Changing an antibody Fv against a DUF2442 domain-containing protein

The target is a DUF2442 domain-containing protein from Desulfosporinus.

Target sequence: MIPPKVKEVVATNDYSLIVTFDNAVIKQYNMQNMIQHPRFLSLKNKALFMTVKVEMGGYGVSWDSEIDLSENELWTQGIEM

Starting Fv, with heavy (H:) and light (L:) chains each numbered sequentially: VH: QVQLVQSGAEVKKPGSSVKVSCKASGGTFNKLIISWVRQAPGQGLEWMGWIGIRVGVTNYAQKFQGRVIITADESSNTAYMELNSLKSEDTAVYYCAKILRYISYGDRYGPIMVYDIWGQGTMVTVSS VL: DIVLTQTPLSLPVSLGDQASISCRSSQSLVDSDGDNKLHWYLQKPGQSPKLLIYKASNRFSGVPDRFSGSGSGTDFTLKISRVEAEDLGVYFCSQDLRPLQATFGAGTKLELK

Computed backbone of the complex, before any changes:
Amino acid sequence: MIPPKVKEVVATNDYSLIVTFDNAVIKQYNMQNMIQHPRFLSLKNKALFMTVKVEMGGYGVSWDSEIDLSENELWTQGIEM
Amino acid sequence: QVQLVQSGAEVKKPGSSVKVSCKASGGTFNKLIISWVRQAPGQGLEWMGWIGIRVGVTNYAQKFQGRVIITADESSNTAYMELNSLKSEDTAVYYCAKILRYISYGDRYGPIMVYDIWGQGTMVTVSS
Amino acid sequence: DIVLTQTPLSLPVSLGDQASISCRSSQSLVDSDGDNKLHWYLQKPGQSPKLLIYKASNRFSGVPDRFSGSGSGTDFTLKISRVEAEDLGVYFCSQDLRPLQATFGAGTKLELK
């Protein structure tokens, strides 16, 4: 019951993450409500949002050292495409 | 096997809009990711955007953001690309293409951004 | 932005010749799995493009074995061992290092002498 690791991520112009997992599943994770949350407010800067990267080992994604989402969050709350 | 059939050629005036259709058959429409790519006469290929049909999520190339709208209608198995505020440099053949999501032979990781099935293309001419 | 540079832009051949087409990337195209995210398409006159090679060296279904791809990182080559009339057209390389956001080379026209 271990969530799959993140293989790749792409940010969209409309504040979604398109996440490819190492089990070949693709999910859309909608960030529009999340960027209203104090932890993610800086991502309203679209240039920053677009810099999202897969964390080493695939255990999540991050924008800088302080803003991240786990692979479990992306897996459980993402919508399969 | 998926097939993509596009609407016919169009002649448009500058400042108008065009909406090109791309009808899919032979597969499960809502599992598709459809990309739109154009080719100006004698030029290379230029990616415009894509739509993931199941969730309706879109993404557009920066150049077209604000001018392009990509939609899909599941009842007719048809994707659409609308390009607004046309200019003469928008004269091109517009293609829809299916993104190959998985390769059954041994590539088990995520989507490959390759286009395995293409529509026949739709020539859009923008002239006064 | 990743720029793909193809050489030559035009490659005149006789039927039966070996042909070799180069694609050079401004950045490494190796992804986290070690795969080269570089692909080859052929566009025959008056037709839409067709996929030939994916991930630098893998032939797509139905592509004859006279087509082979090679290279890694920034330098890639498509070879045709014996050119046939049906191989004439424009060859494009494409990359998808950032998934779902393809870019394309300018193309190489393979044409008869």

All structures and binding effects described here are computational predictions, and none comes from an experiment.

Round 1. H:Tyr102Val leaves predicted affinity about the same. Neither the tyrosine nor the smaller valine makes a steady target contact from this CDR-H3 position, which probably explains why the aromatic ring can go at little cost. The starting design remains the current lead.

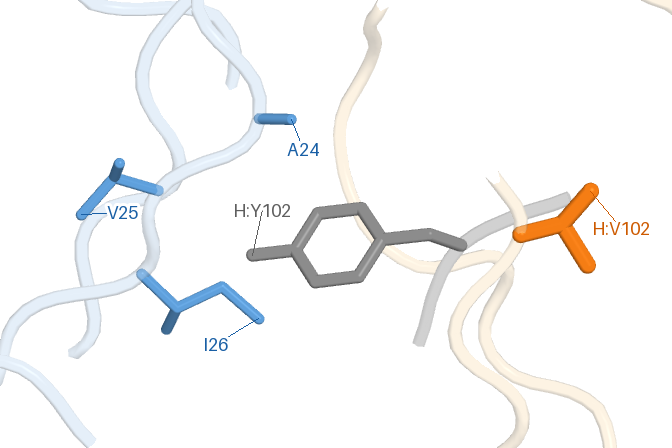
H:Tyr102Val near target Ala24, Val25 and Ile26, with the old side chain in gray, the new one in orange and target residues in blue. Dashes in these pictures mark polar contacts in a single prediction; some don't hold up in repeat predictions, and the text doesn't count them.

Round 2. H:Val55His with L:Pro99His is expected to reduce affinity. In the current lead, H:Val55 in CDR-H2 rests against target Gln28 and Ile79, while L:Pro99 in CDR-L3 lies against target Val10. The variant cannot be placed reliably on the target, so its contacts are unknown. A larger, more polar histidine may fit poorly at either of these largely nonpolar contacts. Neither change is kept.

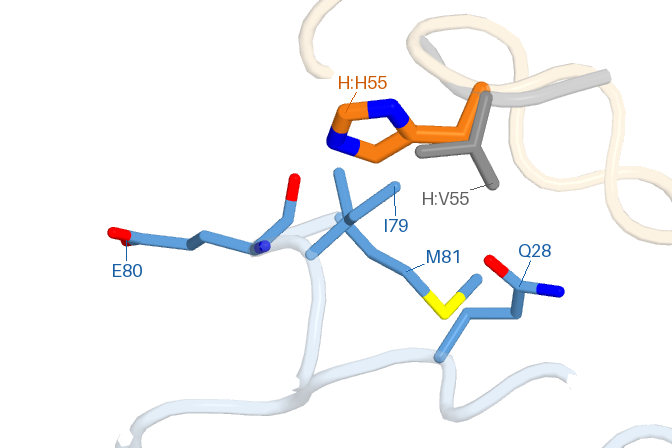
H:Val55His in an overlay with target Gln28, Ile79, Glu80 and Met81.

Round 3. With H:Ile33Glu, L:Asp31Ala and L:Ser32Ala, predicted affinity is lower. H:Ile33 in CDR-H1 normally meets target Met81. In CDR-L1, L:Asp31 sits near the similarly charged target Glu8, and L:Ser32 grazes target Lys7. No dependable binding geometry emerges for the variant. Putting a carboxylate beside a methionine may cost more than is gained by removing the repulsion from target Glu8, and the set is dropped.

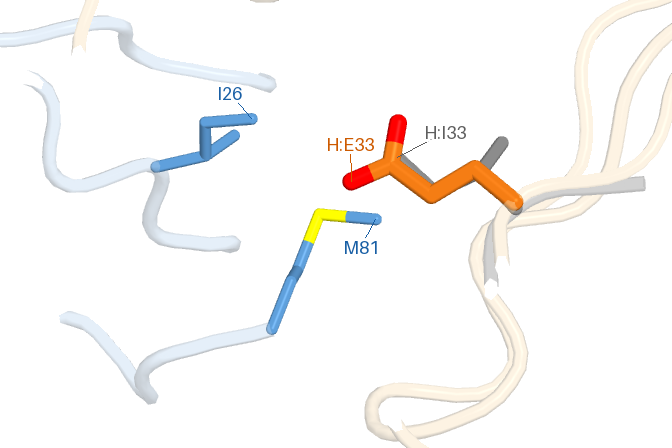
H:Ile33Glu superimposed beside target Ile26 and Met81.

Round 4. The combination of H:Arg54Tyr, L:Asp31Asn and L:Lys37Arg is computed to be unfavorable. H:Arg54 in CDR-H2 lies along target Met81, and L:Lys37 in CDR-L1 forms a salt bridge with target Glu8, the acid near L:Asp31. The variant's position is uncertain. A rigid ring may follow the methionine less well than a flexible arginine does, or the bulkier cation at L:37 may disturb the salt bridge. The current lead stands.

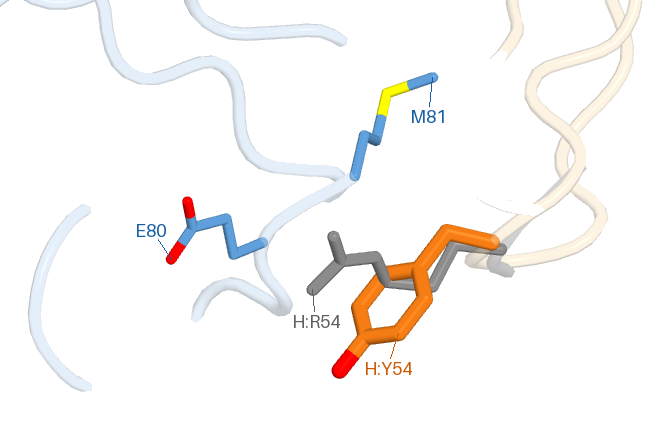
H:Arg54Tyr in an overlay with target Glu80 and Met81.

Round 5. L:Leu97Lys and L:Leu100Tyr together lower predicted affinity. Both CDR-L3 leucines make only faint contact, L:Leu97 with target Glu8 and L:Leu100 with target Ile18. A lysine could in principle pair with the glutamate, but the model gives no trustworthy arrangement to support that. The new charge or the tyrosine hydroxyl may be hard to accommodate, and both changes are discarded.

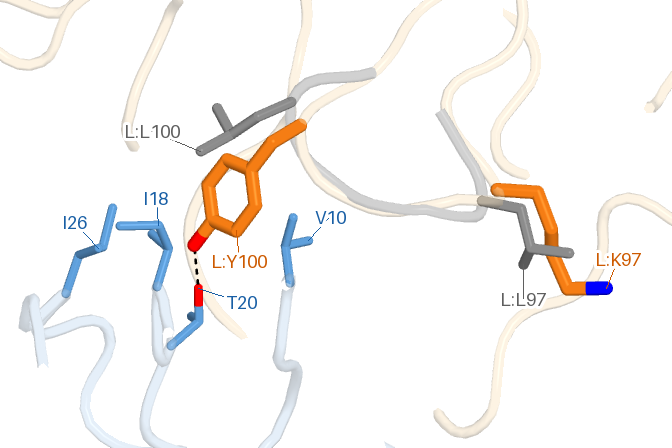
L:Leu100Tyr and L:Leu97Lys with target Val10, Ile18, Thr20 and Ile26.

Round 6. Introducing H:Arg54Ile, H:Tyr102Arg and H:Tyr109His is expected to reduce affinity. Of the original residues, only H:Arg54 has a firm contact, with target Met81. In CDR-H3, H:Tyr109 brushes target Lys7 and H:Tyr102 has no steady partner. The new contacts cannot be assigned. Both sets that replace H:Arg54 fare worse, which suggests that the arginine is useful, although neither isolates it. Nothing is carried forward.

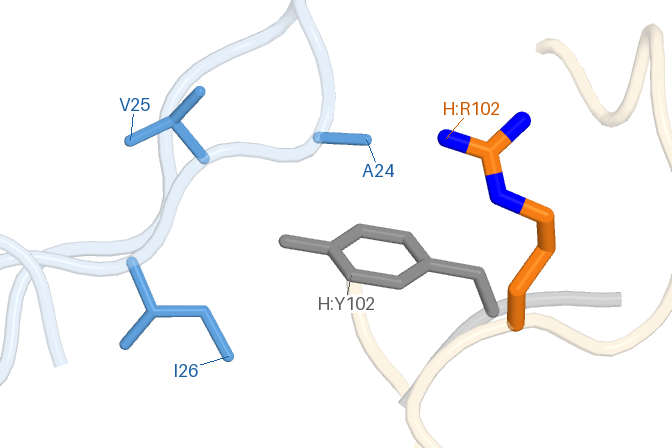
H:Tyr102Arg superimposed beside target Ala24, Val25 and Ile26.

Round 7. For H:Arg108Leu, H:Pro111Tyr and L:Asp33Gln, the computed effect is unfavorable. In CDR-H3 of the current lead, H:Arg108 skims target Asn23 and Ala24, and H:Pro111 sits against target Ile26. L:Asp33 in CDR-L1 touches target Lys7 and forms a salt bridge with it. The variant has no well-defined placement, but a neutral glutamine cannot supply that charge pairing, and replacing proline may reshape the loop. The current lead is retained.

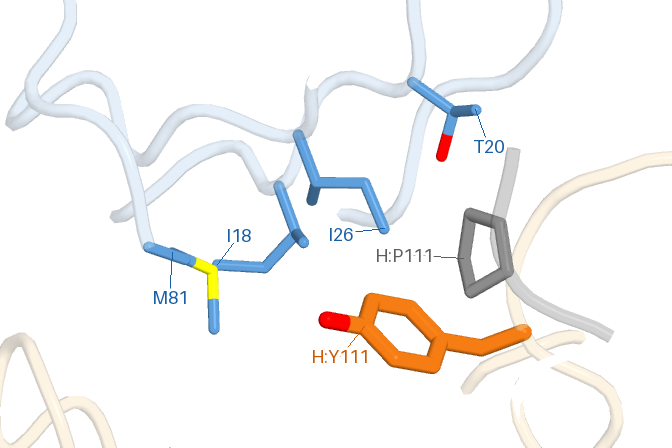
H:Pro111Tyr with target Ile18, Thr20, Ile26 and Met81.

Round 8. H:Arg108Thr plus L:Asp31His gives lower predicted affinity. The arginine has only glancing contact with target Asn23 and Ala24, and the aspartate lies near target Glu8, so both look dispensable. Those contacts do not explain the result, and the variant's own are unresolved. As in rounds 3 and 4, removing an apparent repulsion is not enough to improve the design, and the pair is set aside.

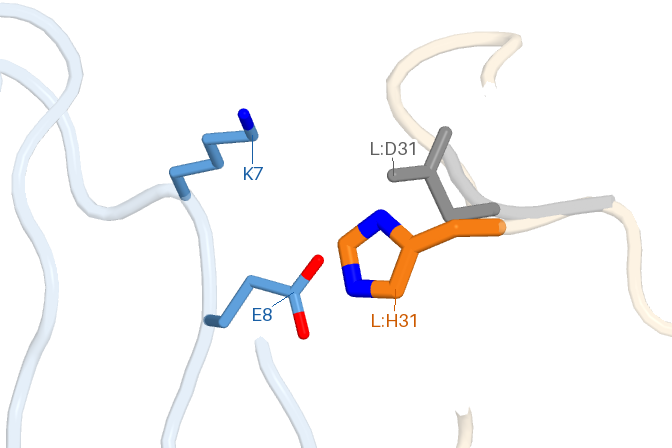
L:Asp31His in an overlay with target Lys7 and Glu8.

Round 9. Pairing H:Gly52Asn with H:Tyr109Trp is computed to be unfavorable. H:Gly52 in CDR-H2 just reaches target Met81, and H:Tyr109 just reaches target Lys7. Both changes add bulk, and the model no longer settles on a clear complex. One possibility is that a side chain at H:52 crowds the space around the methionine. Neither change is adopted.

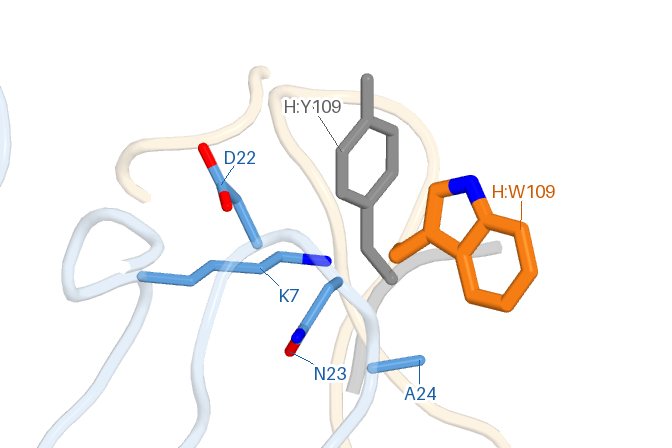
H:Tyr109Trp superimposed beside target Lys7, Asp22, Asn23 and Ala24.

Round 10. H:Ile33Leu is expected to reduce affinity. The isoleucine presses against target Met81, whereas the leucine variant cannot be positioned with confidence. Here the effect belongs to a single change. The two side chains have the same size and similar hydrophobicity but branch at different carbons, so shape probably matters at this site. H:Ile33 stays.

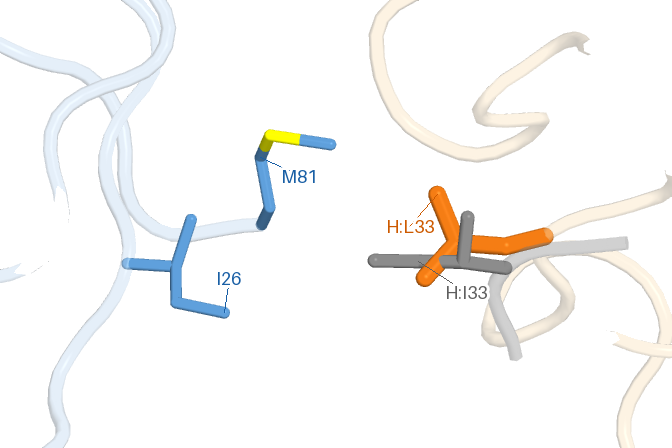
H:Ile33Leu with target Ile26 and Met81.

Round 11. H:Met113Pro with L:Leu100Phe is expected to enhance affinity. Where the leucine only grazes target Ile18, the phenylalanine lies against both Ile18 and Ile26, two strand residues whose hydrocarbon surface should suit a broad nonpolar ring. In CDR-H3, H:Pro113 makes light contact with target Glu8, where the methionine has no steady partner, and it may also stiffen the loop. Elsewhere, H:Val55 gains contact with target Met81, H:Arg101 with target Ile26 and H:Pro111 with target Ala24. Packing is lost between H:Gln65 and target Asn13, and between L:Asp33 and target Lys7. The credit cannot be divided between the two changes, and both enter the current lead.

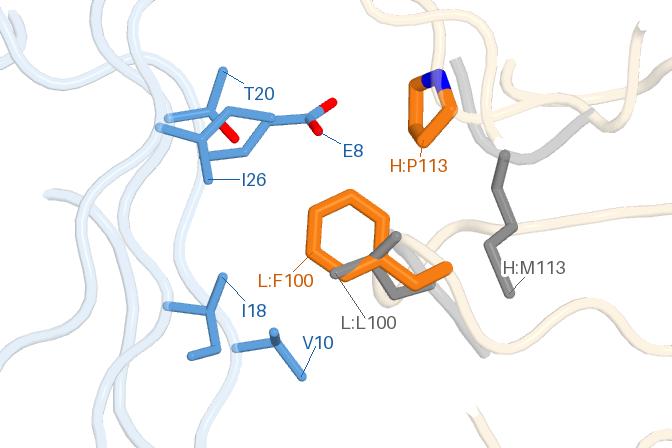
L:Leu100Phe and H:Met113Pro with target Glu8, Val10, Ile18, Thr20 and Ile26.

Round 12. After H:Asn59Glu and L:Phe100Tyr, predicted affinity is lower. H:Asn59 in CDR-H2 rests on target Thr12 and hydrogen bonds to both the backbone and the side chain of target Asn13. Glutamate lacks the amide's hydrogen bond donor, while tyrosine adds a hydroxyl to the ring that covers target Ile18 and Ile26. Either could be responsible, and there is no reliable model of the variant complex to decide between them. Both are rejected.

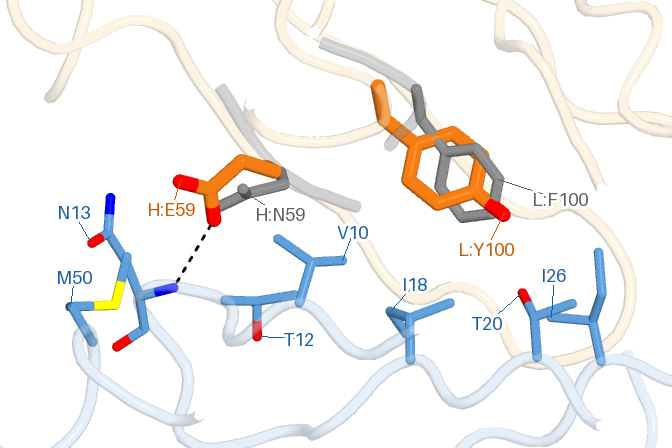
H:Asn59Glu and L:Phe100Tyr with target residues including Thr12, Asn13, Ile18 and Ile26.

Round 13. H:Thr58Ser is computed to be unfavorable. Threonine and serine at this CDR-H2 position both make marginal contact with target Thr12, so the differences lie elsewhere. H:Val57 loses contact with target Ile18 and Met81, and H:Tyr60 loses a backbone hydrogen bond to target Asn13. New packing of H:Gln65, L:Asp33 and L:Pro99 against target Asn13, Lys7 and Val10, respectively, apparently fails to compensate. The threonine's methyl group may help hold its neighbors in place, and the current lead keeps it.

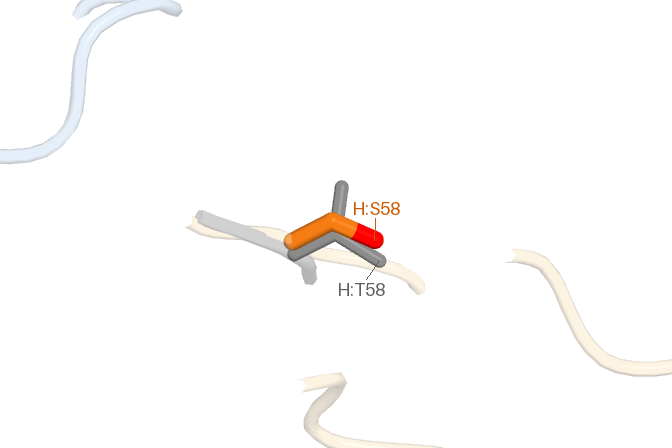
H:Thr58Ser, with no target residue close enough to be drawn.

Round 14. H:Val57Ile, H:Gly110Leu and L:Phe100Val are together expected to reduce affinity sharply. H:Val57 in CDR-H2 nestles among target Ile18, Gln28 and Met81, H:Gly110 in CDR-H3 skirts target Lys7 and Ala24, and L:Phe100 spans target Ile18 and Ile26. How the variant would sit is unclear. Valine may be too short to replace the ring, and isoleucine may overfill the space at H:57, while the leucine's share is unknown. The set is dropped.

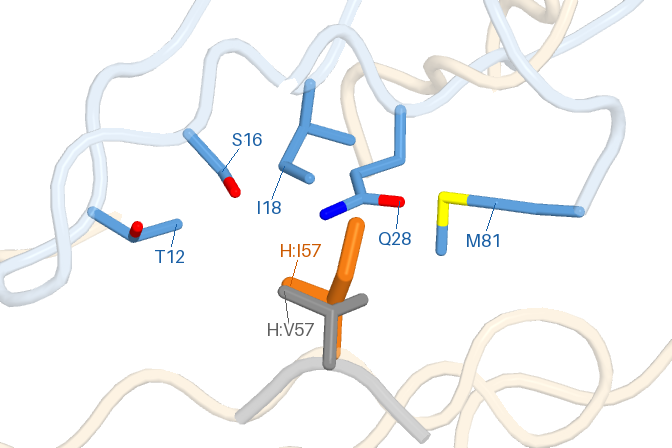
H:Val57Ile in an overlay with target Thr12, Ser16, Ile18, Gln28 and Met81.

Round 15. With H:Tyr105Asp, predicted affinity is higher. Neither residue at this CDR-H3 position has a steady target contact, so the contacts do not account for the gain. An effect on loop conformation or overall charge is possible but speculative. H:Asp105 joins the current lead.

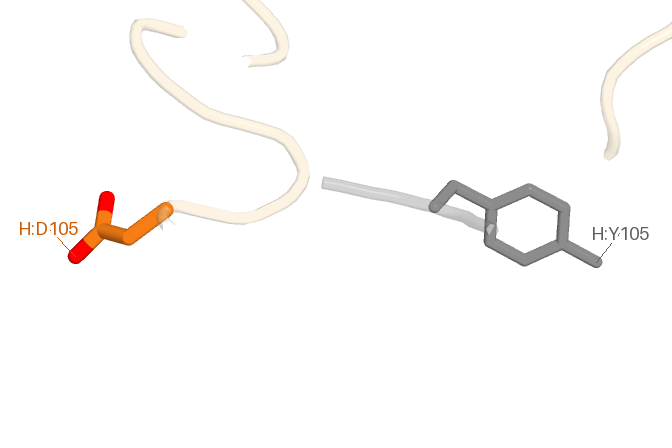
H:Tyr105Asp in an overlay, with no target residue close enough to be drawn.

Round 16. L:Asp31Lys with L:Lys37Asn is computed to be roughly neutral. L:Lys31 forms a salt bridge with target Glu8 in place of the aspartate's like-charge approach, but L:Asn37 gives up the bridge that L:Lys37 makes to the same glutamate. In effect, the positive partner moves along CDR-L1, which plausibly explains the even trade. The current lead is unchanged.

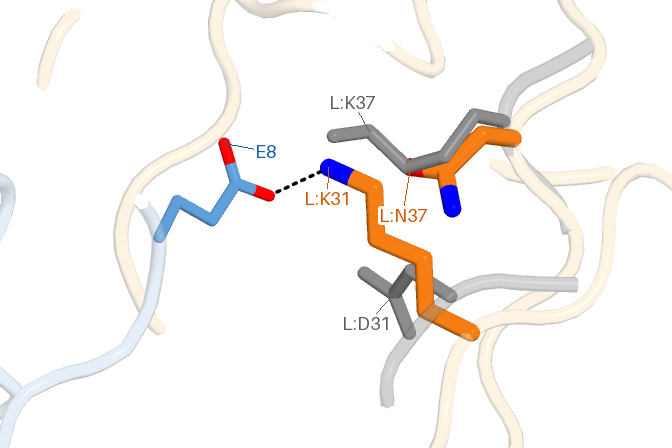
L:Asp31Lys and L:Lys37Asn with target Glu8.

Round 17. H:Val57Leu and H:Arg108Tyr give much lower predicted affinity. The leucine keeps contact with target Ile18 and Gln28 and reaches target Thr12 and Ser16, but it loses target Met81. At H:108, a faint contact with target Asn23 gives way to one with target Lys7. A like-charge approach between L:Lys55 and target Lys7 also disappears, without rescuing the design. Both sets that enlarge H:Val57 fare far worse, suggesting a tight size limit, though other changes accompany each. The pair is not kept.

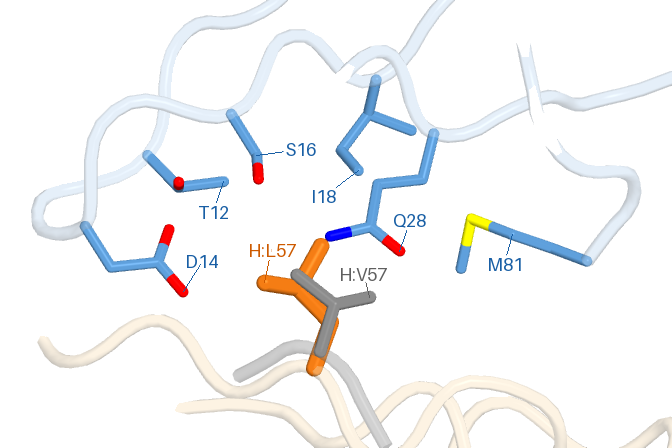
H:Val57Leu with target Thr12, Asp14, Ser16, Ile18, Gln28 and Met81.

Round 18. H:Arg108His, H:Tyr109Lys and H:Gly110Val are together expected to enhance affinity greatly. H:Lys109 settles against target Ala24, whereas the tyrosine has no steady contact in the current lead. H:His108 and H:Val110 give up the faint contacts of their predecessors, and H:Pro111 leaves target Ile26. On the light chain, L:Asp31 and L:Asp35 gain salt bridges with target Lys7, and L:Arg98 gains contact with target Val10. The altered CDR-H3 may let the acidic CDR-L1 close around the target lysine, although no single change can be credited. All three are carried forward.

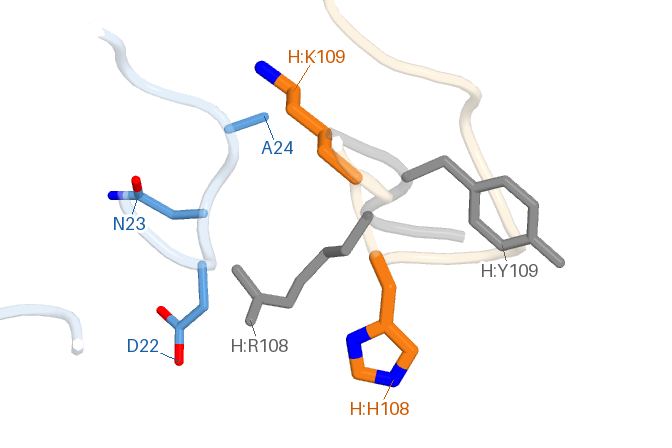
H:Tyr109Lys and H:Arg108His with target Asp22, Asn23 and Ala24.

The best design overall comes from round 18, and its predicted affinity is far higher than that of the starting Fv. It carries H:Tyr105Asp, H:Arg108His, H:Tyr109Lys, H:Gly110Val, H:Met113Pro and L:Leu100Phe, and its interface is modelled with confidence.

Final Fv sequence: VH: QVQLVQSGAEVKKPGSSVKVSCKASGGTFNKLIISWVRQAPGQGLEWMGWIGIRVGVTNYAQKFQGRVIITADESSNTAYMELNSLKSEDTAVYYCAKILRYISDGDHKVPIPVYDIWGQGTMVTVSS VL: DIVLTQTPLSLPVSLGDQASISCRSSQSLVDSDGDNKLHWYLQKPGQSPKLLIYKASNRFSGVPDRFSGSGSGTDFTLKISRVEAEDLGVYFCSQDLRPFQATFGAGTKLELK

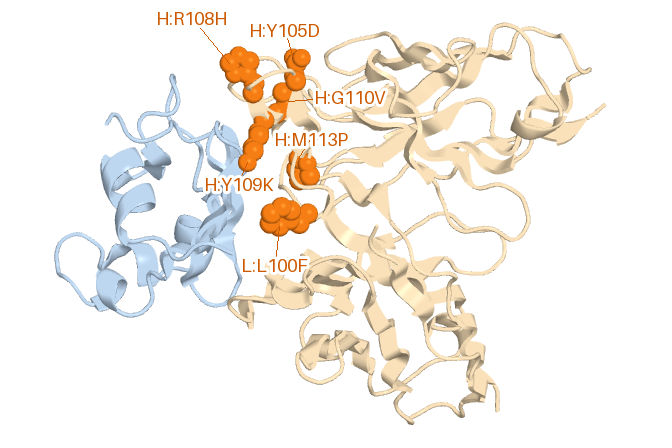
The whole final complex, with the target in pale blue, the binder in pale orange and the side chains that differ from the start as orange spheres.

Against this target, the predictions favor a closely fitted, mostly nonpolar surface over target Ile18, Ile26 and Met81. H:Ile33, H:Arg54, H:Val55 and H:Val57 surround the methionine, while H:Arg101 hydrogen bonds to its backbone. Compact, beta-branched side chains appear to suit H:33, H:55 and H:57. Aromatic rings cover the nearby strands, with H:Trp50 on target Thr12 and Ile18, and L:Phe100 on target Ile18 and Ile26.

Around that core, the predictions favor complementary polar groups: an amide at H:59 for target Asn13, acids at L:31, L:33 and L:35 for target Lys7, and a lysine in CDR-L1 for target Glu8. In CDR-H3 they favor H:Asp105, the His-Lys-Val stretch at H:108 to H:110, and prolines at H:111 and H:113. Several of these have no steady target contact and probably act indirectly.

The clearest changes to avoid are H:Ile33Leu and H:Thr58Ser, each of which looks conservative yet lowers predicted affinity on its own. With less certainty, because the evidence comes from combined changes, the predictions also argue against enlarging H:Val57, replacing H:Arg54, placing tyrosine or valine at L:100, and putting charged or polar side chains in place of the nonpolar ones around target Met81.